The target is a PaaI family thioesterase from Actinomycetota: MTFWENFLDDAVAGVGTPPPMVTALRLPRIAGWEPGRVWGDWELDKDMFHAGGSVFGGYLAALADSFTGLAMSSVLTDEEFFTTSDLRVAYFRPVTTDLHIVAEVLNRGRRQAHVEATFVDDRDKVACKATATQVILPMSEAQGGSNGEKA

The starting binder is a helical miniprotein: DRMEELRREFREAKDSYERLSKLREEIIESFRKNKESSDGEDDEALEYSAKWFLDQAERAKEKALERMRAAAAEMKSSSDDISEEEVEELAR

The site brings together the target's N-terminal helix (Phe3 to Asp10), the loop from Val15 to Pro19, Asp78, Phe81, and the stretch from Met139 to Gly144. The binder meets it with helices 1 and 2. All structures and outcomes here are computed predictions, not measurements. Each variant carries substitutions in the binder and is compared with its parent, the best design so far.

## Variant 1

Would Glu26Thr/Gln56Asn/Ala57Val be predicted to bind better or worse than the starting design?

Result: Better, so it becomes the parent. Thr26 packs on target Ser140, where glutamate had no steady contact. The shorter Asn56 still touches target Phe3 and hydrogen-bonds to the Thr17 backbone, while Val57 offers Phe3 more nonpolar surface than alanine. Binder Trp52 also reaches Phe3, so closer packing may outweigh binder Arg19's lost hydrogen bond to target Met1.

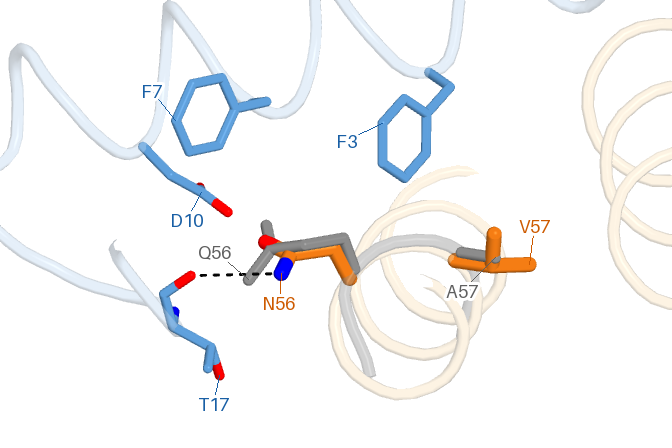
Gln56Asn and Ala57Val near target Phe3 and Thr17, with old side chains gray, new ones orange and target residues blue. These views use one predicted model apiece and draw its polar contacts as dashes; the text goes by what most predictions agree on, which may be fewer bonds.

## Variant 2

What happens to predicted binding with Ala50Pro/Asn56Gln/Val57Ala/Ser78Glu?

Result: It deteriorates sharply. Both reverted residues still touch target Phe3, but Gln56 lacks the hydrogen bond to Thr17, and packing on target Ser140 and Pro20 loosens. Proline cannot donate a backbone hydrogen bond and may distort helix 2, so the reversions need not be to blame.

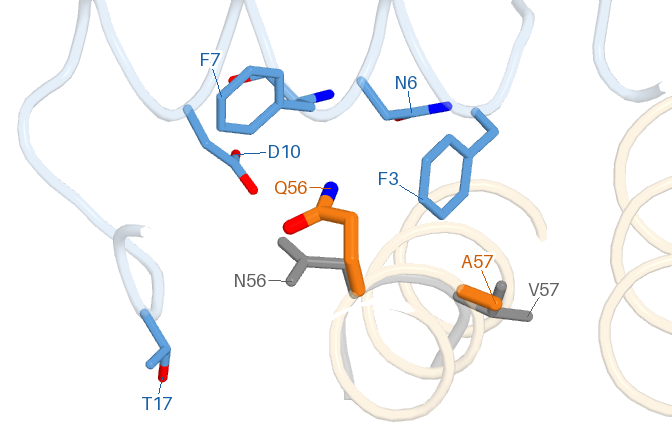
Asn56Gln and Val57Ala near target Phe3 and Thr17.

## Variant 3

With Asn34Lys/Asp42Glu/Ser77Ala, would you expect a stronger or weaker binder?

Result: Neither; the prediction is comparable, and the parent stays. Lys34 only grazes target Gln143 and Gly144, much as asparagine grazed Gln143. The other two positions make no steady contact.

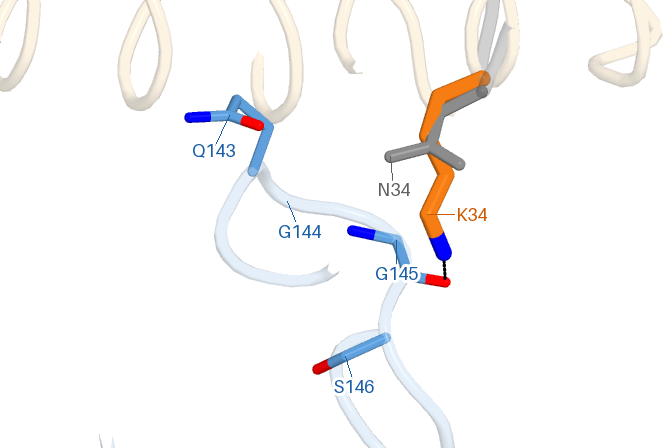
Asn34Lys near target Gln143 and Gly144.

## Variant 4

Is predicted binding better after Phe31Tyr/Asp42Glu/Tyr48Leu/Asp81Gly, or not?

Result: Better, yes, and all four are carried forward. The contacts do not explain why. No new side chain steadily touches the target, Leu48 gives up tyrosine's packing on target Pro20, and binder Phe53 loses target Ala142. The Pro20 contact appears dispensable.

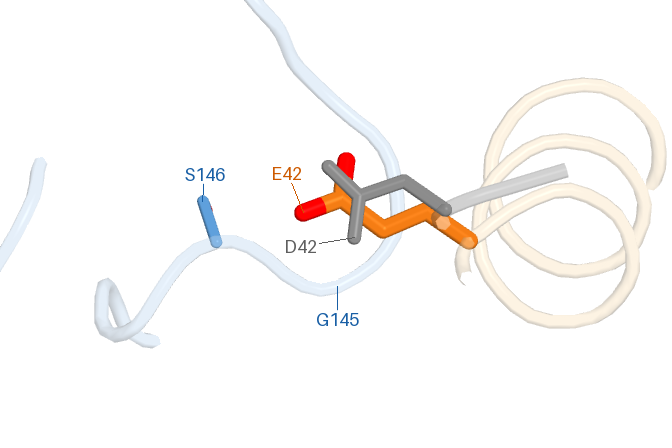
Asp42Glu near target Gly145 and Ser146.

## Variant 5

Does Arg19Leu/Leu46Val/Asn56Leu/Arg59Met give the target a stronger predicted partner?

Result: No, a far weaker one, with no reliable placement on the target. In the parent, Arg19 and Arg59 form salt bridges with target Asp78 and Asp10, and Asn56 hydrogen-bonds to the Thr17 backbone. Nonpolar side chains can supply none of these, a likely cause.

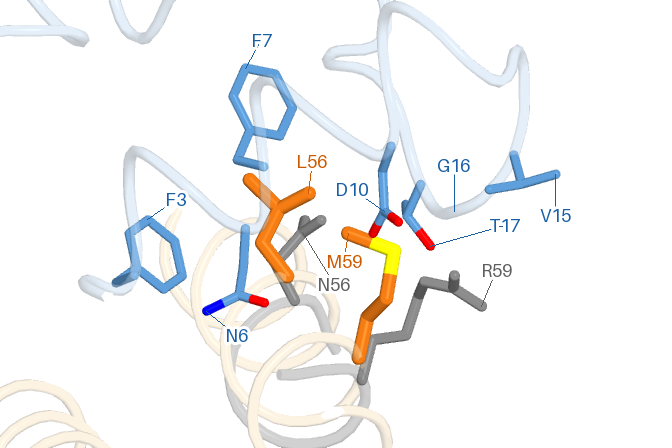
Arg59Met and Asn56Leu, laid onto the parent's pose, near target Phe3, Asp10 and Thr17.

## Variant 6

Would Arg19Val/Leu23Asn/Ser30Ile/Asp55Leu bind better or worse in the model?

Result: Much worse. Val19 touches target Asp78 but cannot pair with its charge. Asn23 hydrogen-bonds to Asp78 while abandoning leucine's packing on target Phe3 and Met139. Ile30 packs against target Met139, Ser140 and Gln143 but loses serine's bond to the Ser140 backbone. The new contacts seem poor compensation.

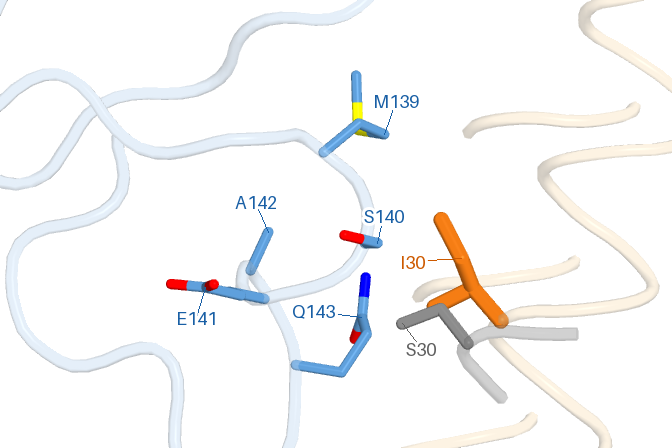
Ser30Ile near target Met139, Ser140 and Gln143.

## Variant 7

How does modelled binding respond to Arg19Ala/Leu23Gln/Ala45Gln/Arg59Gly?

Result: It falls steeply, and the binder's position becomes uncertain. Both arginines that paired with target aspartates are gone, and polar glutamine replaces the leucine against target Phe3 and Met139. Glycine may also destabilize helix 2.

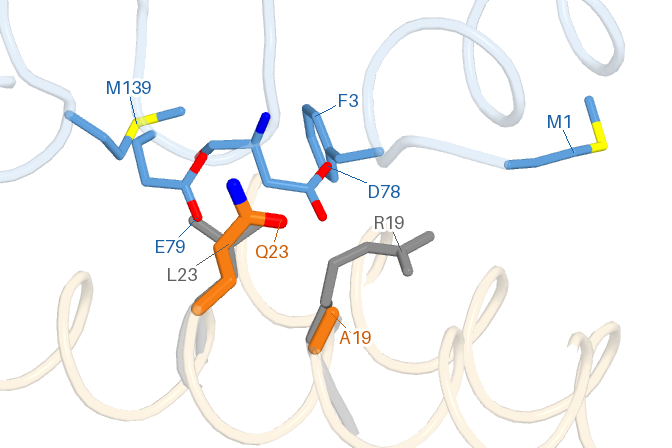
Leu23Gln and Arg19Ala, laid onto the parent's pose, near target Phe3, Asp78 and Met139.

## Variant 8

Would you expect Arg7Gln/Asp43Leu/Glu58Lys/Glu86Gln to make a stronger or weaker binder?

Result: Stronger in the prediction, making this the new parent. None of these positions steadily contacts the target, yet binder Leu46 now packs on target Gln143 and binder Phe53 regains target Ala142. The effect is presumably indirect, perhaps through helix packing or reduced negative charge facing an acidic site.

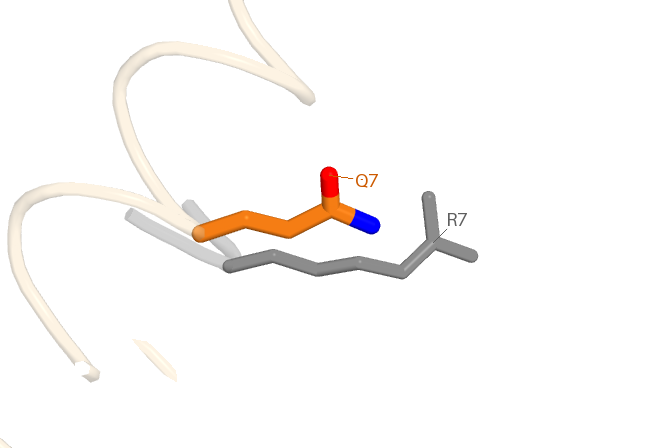
Arg7Gln, with no target residue close enough to draw.

## Variant 9

Is computed binding better after Leu23Asn/Phe53Ile/Lys63Glu?

Result: No, it is far worse, and no dependable complex emerges. The parent's Phe53 lies against target Phe3, Phe81, Met139 and Ala142, with Leu23 sharing Phe3 and Met139. Isoleucine and asparagine probably cover this nonpolar patch poorly. Glu63 also puts a negative charge where lysine paired with target Asp10.

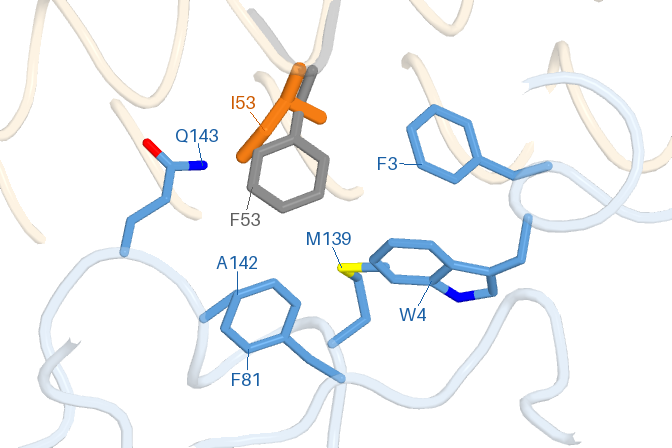
Phe53Ile, laid onto the parent's pose, near target Phe3, Phe81 and Met139.

## Variant 10

Does Leu23Phe/Asn34Glu/Val57Ala/Arg59Lys make a stronger partner in the model?

Result: No, a much weaker one. Phe23 and Ala57 still touch target Phe3, but the binder shifts. Lys59 hydrogen-bonds to target Thr17 instead of pairing with Asp10, and binder Lys63 loses its hold on target Asn6. Keeping a positive charge does not guarantee the same salt bridge.

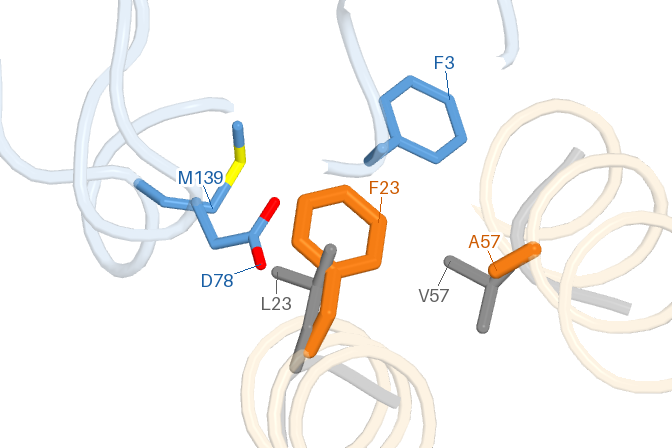
Leu23Phe and Val57Ala near target Phe3, Asp78 and Met139.

## Variant 11

Would Thr26Asp/Ser49Asn/Phe53Tyr be predicted to bind better or worse?

Result: Worse. Asn49 gains a hydrogen bond to target Gln143, but Asp26 loses the packing on Ser140. Tyr53 touches target Trp4 in place of Phe81, and binder Leu23 leaves target Met139. The added hydroxyl may sit awkwardly in this nonpolar patch.

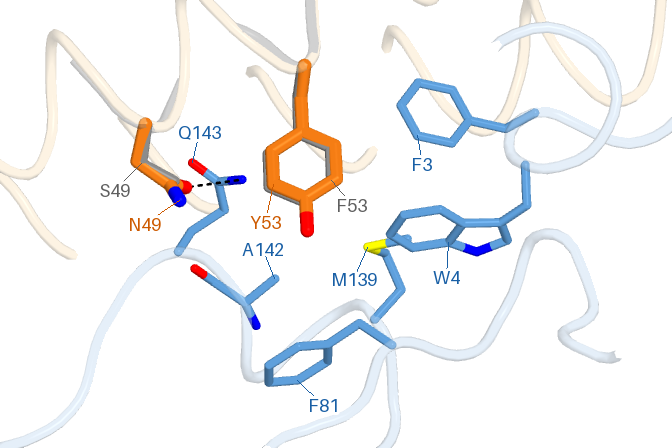
Phe53Tyr and Ser49Asn near target Trp4, Phe81 and Gln143.

## Variant 12

What happens to predicted binding with Lys33Arg/Phe53Gln/Glu62Ala/Lys63Arg?

Result: It drops greatly, leaving no trustworthy arrangement. Positions 33 and 62 had no steady contacts, so suspicion falls on the other two. Glutamine removes the aromatic ring from the nonpolar patch, and arginine may not reproduce lysine's fit against target Asn6.

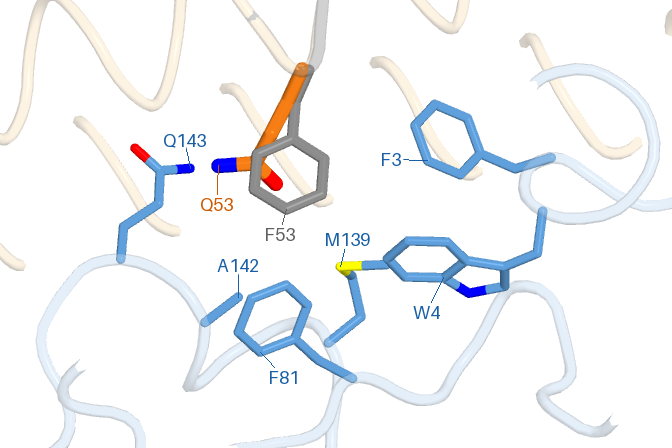
Phe53Gln, laid onto the parent's pose, near target Phe3, Phe81 and Met139.

## Variant 13

Is Ile27Asp/Leu46Val/Asn56Ser/Arg59Ser a stronger or weaker binder in the model?

Result: Far weaker, with no convincing binding position. Serine is probably too short to replace Asn56 against target Phe3 and Thr17, and cannot form Arg59's salt bridge with target Asp10. The other substitutions alter two residues that met target Gln143, Ile27 through a backbone hydrogen bond and Leu46 through packing.

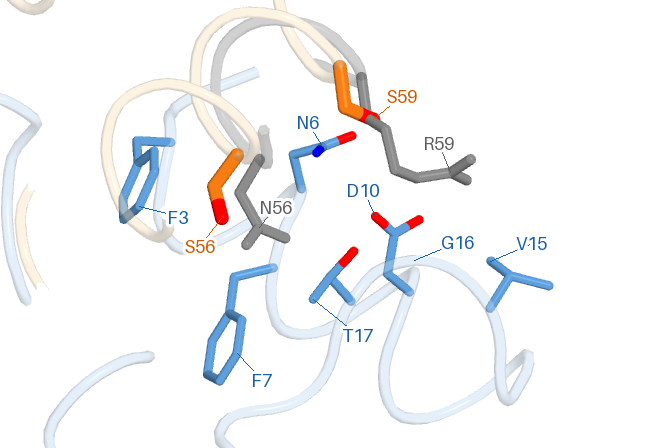
Asn56Ser and Arg59Ser near target Phe3, Asp10 and Thr17.

## Variant 14

Does predicted binding improve after Arg19Ile/Ala50Tyr/Trp52Phe/Phe53Trp?

Result: No, it is much worse. Phe52 keeps target Phe7 and Pro19 but loses Phe3 and Thr17, lacking tryptophan's reach and hydrogen-bonding ring NH. Trp53 trades target Ala142 for Trp4, and Ile19 forfeits the salt bridge to target Asp78. The two aromatics may not be interchangeable.

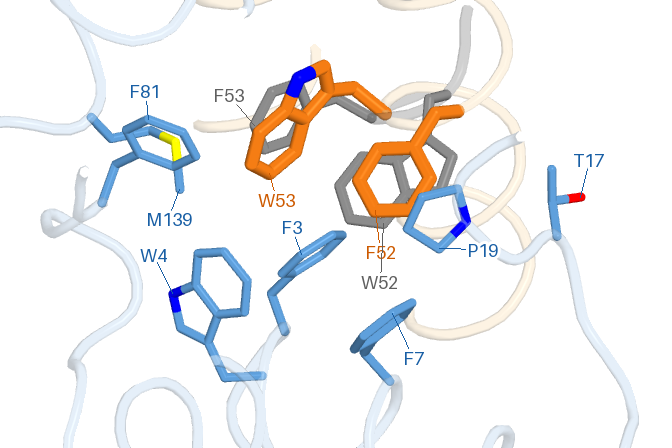
Phe53Trp and Trp52Phe near target Phe3, Phe7, Thr17 and Phe81.

## Variant 15

Does Leu6Ala/Glu29Asp/Lys51Arg/Asp55Glu give the target a stronger predicted partner?

Result: No, an equivalent one, so the parent stays. The longer Glu55 hydrogen-bonds to target Thr17, which aspartate only brushed, while the other positions have no steady contacts. An exposed hydrogen bond competes with water and may add little.

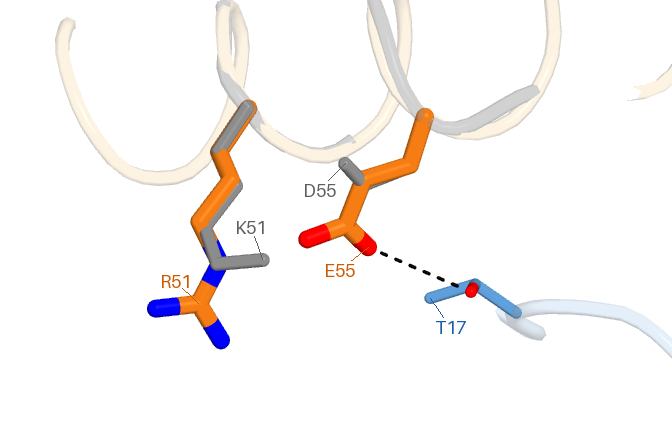
Asp55Glu and Lys51Arg near target Thr17.

## Variant 16

Would Asn56Tyr/Lys63Arg/Leu90Val/Ala91Thr bind better or worse in the model?

Result: Far worse, which the contacts explain poorly. Tyr56 keeps its hydrogen bond and spreads onto target Phe7, Gly16 and Thr17, while Arg63 adds a salt bridge to target Asp9. However, Arg63 no longer packs on target Asn6, and binder Trp52 stops packing on target Thr17, perhaps crowded by the tyrosine.

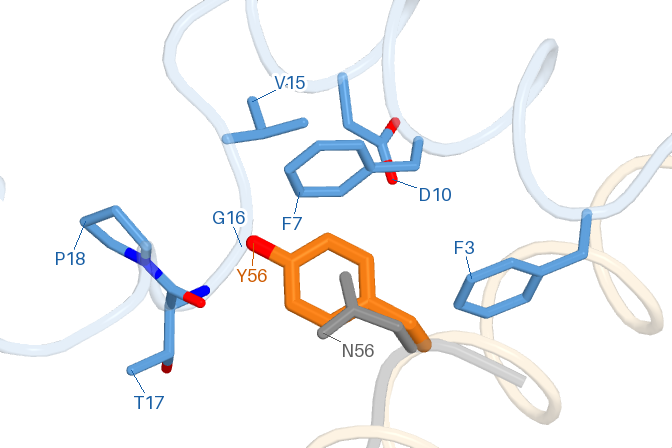
Asn56Tyr near target Phe3, Phe7, Gly16 and Thr17.

## Variant 17

How does computed binding respond to Ile27Met/Ser30Tyr/Asp55Thr/Lys63Ile?

Result: It deteriorates greatly. Ile63 merely grazes target Asn6, losing lysine's hydrogen bonds there and its salt bridge to Asp10. Tyr30 packs along target Ser140, Glu141 and Gln143, but positions 27 and 30 both lose their hydrogen bonds. Added bulk seems not to replace these polar links.

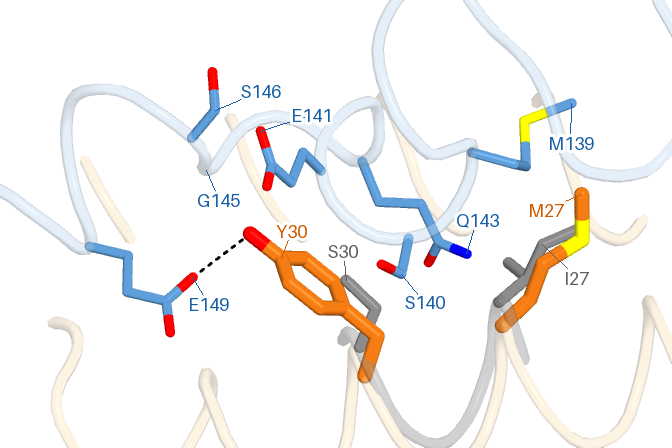
Ser30Tyr and Ile27Met near target Met139, Ser140 and Gln143.

## Variant 18

Would you expect a stronger or weaker binder from Leu20Ser/Leu23Lys/Arg67His?

Result: Much weaker in the prediction. Ser20 no longer reaches target Phe3. Lys23 still touches Phe3 and hydrogen-bonds to the target's Asp78 backbone, but leaves Met139. Arg67 was only marginally involved, so thinning the nonpolar contact is the likelier cause.

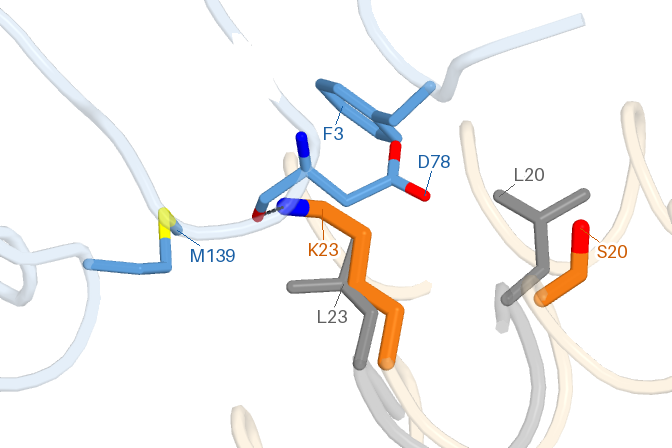
Leu23Lys and Leu20Ser near target Phe3, Asp78 and Met139.

## What this target wants

The best design is variant 8, which also inherits the substitutions of variants 1 and 4. It has a confidently modelled interface and is predicted to bind far better than the start: DRMEELQREFREAKDSYERLSKLRETIIESYRKNKESSDGEELEALELSAKWFLDNVKRAKEKALERMRAAAAEMKSSSDGISEEQVEELAR

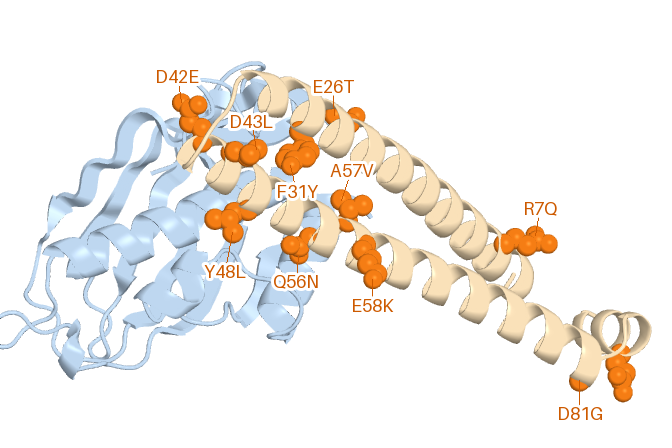
The final complex, with the target pale blue, the binder pale orange and side chains that differ from the start as orange spheres.

Substitutions always came in groups, so the preferences at individual positions are inferences.

The predictions favor surrounding target Phe3 with binder Leu20, Leu23, Trp52, Phe53, Asn56 and Val57. Phenylalanine suits position 53, where it also reaches target Phe81, Met139 and Ala142. Tryptophan at 52 and a compact amide at 56 combine packing with hydrogen bonds to the target's Thr17 backbone.

Around this core, they favor positive side chains: binder Arg19 for target Asp78, and binder Arg59 and Lys63 for target Asp10, with the lysine also holding target Asn6. Small hydroxyl-bearing residues, binder Thr26 and Ser30, suit target Ser140. Positions outside the interface offer more freedom and can improve predicted binding.

The predictions discourage removing those positive charges, making binder positions 20, 23 or 53 polar, placing proline within helix 2, and enlarging interface side chains merely to add contacts.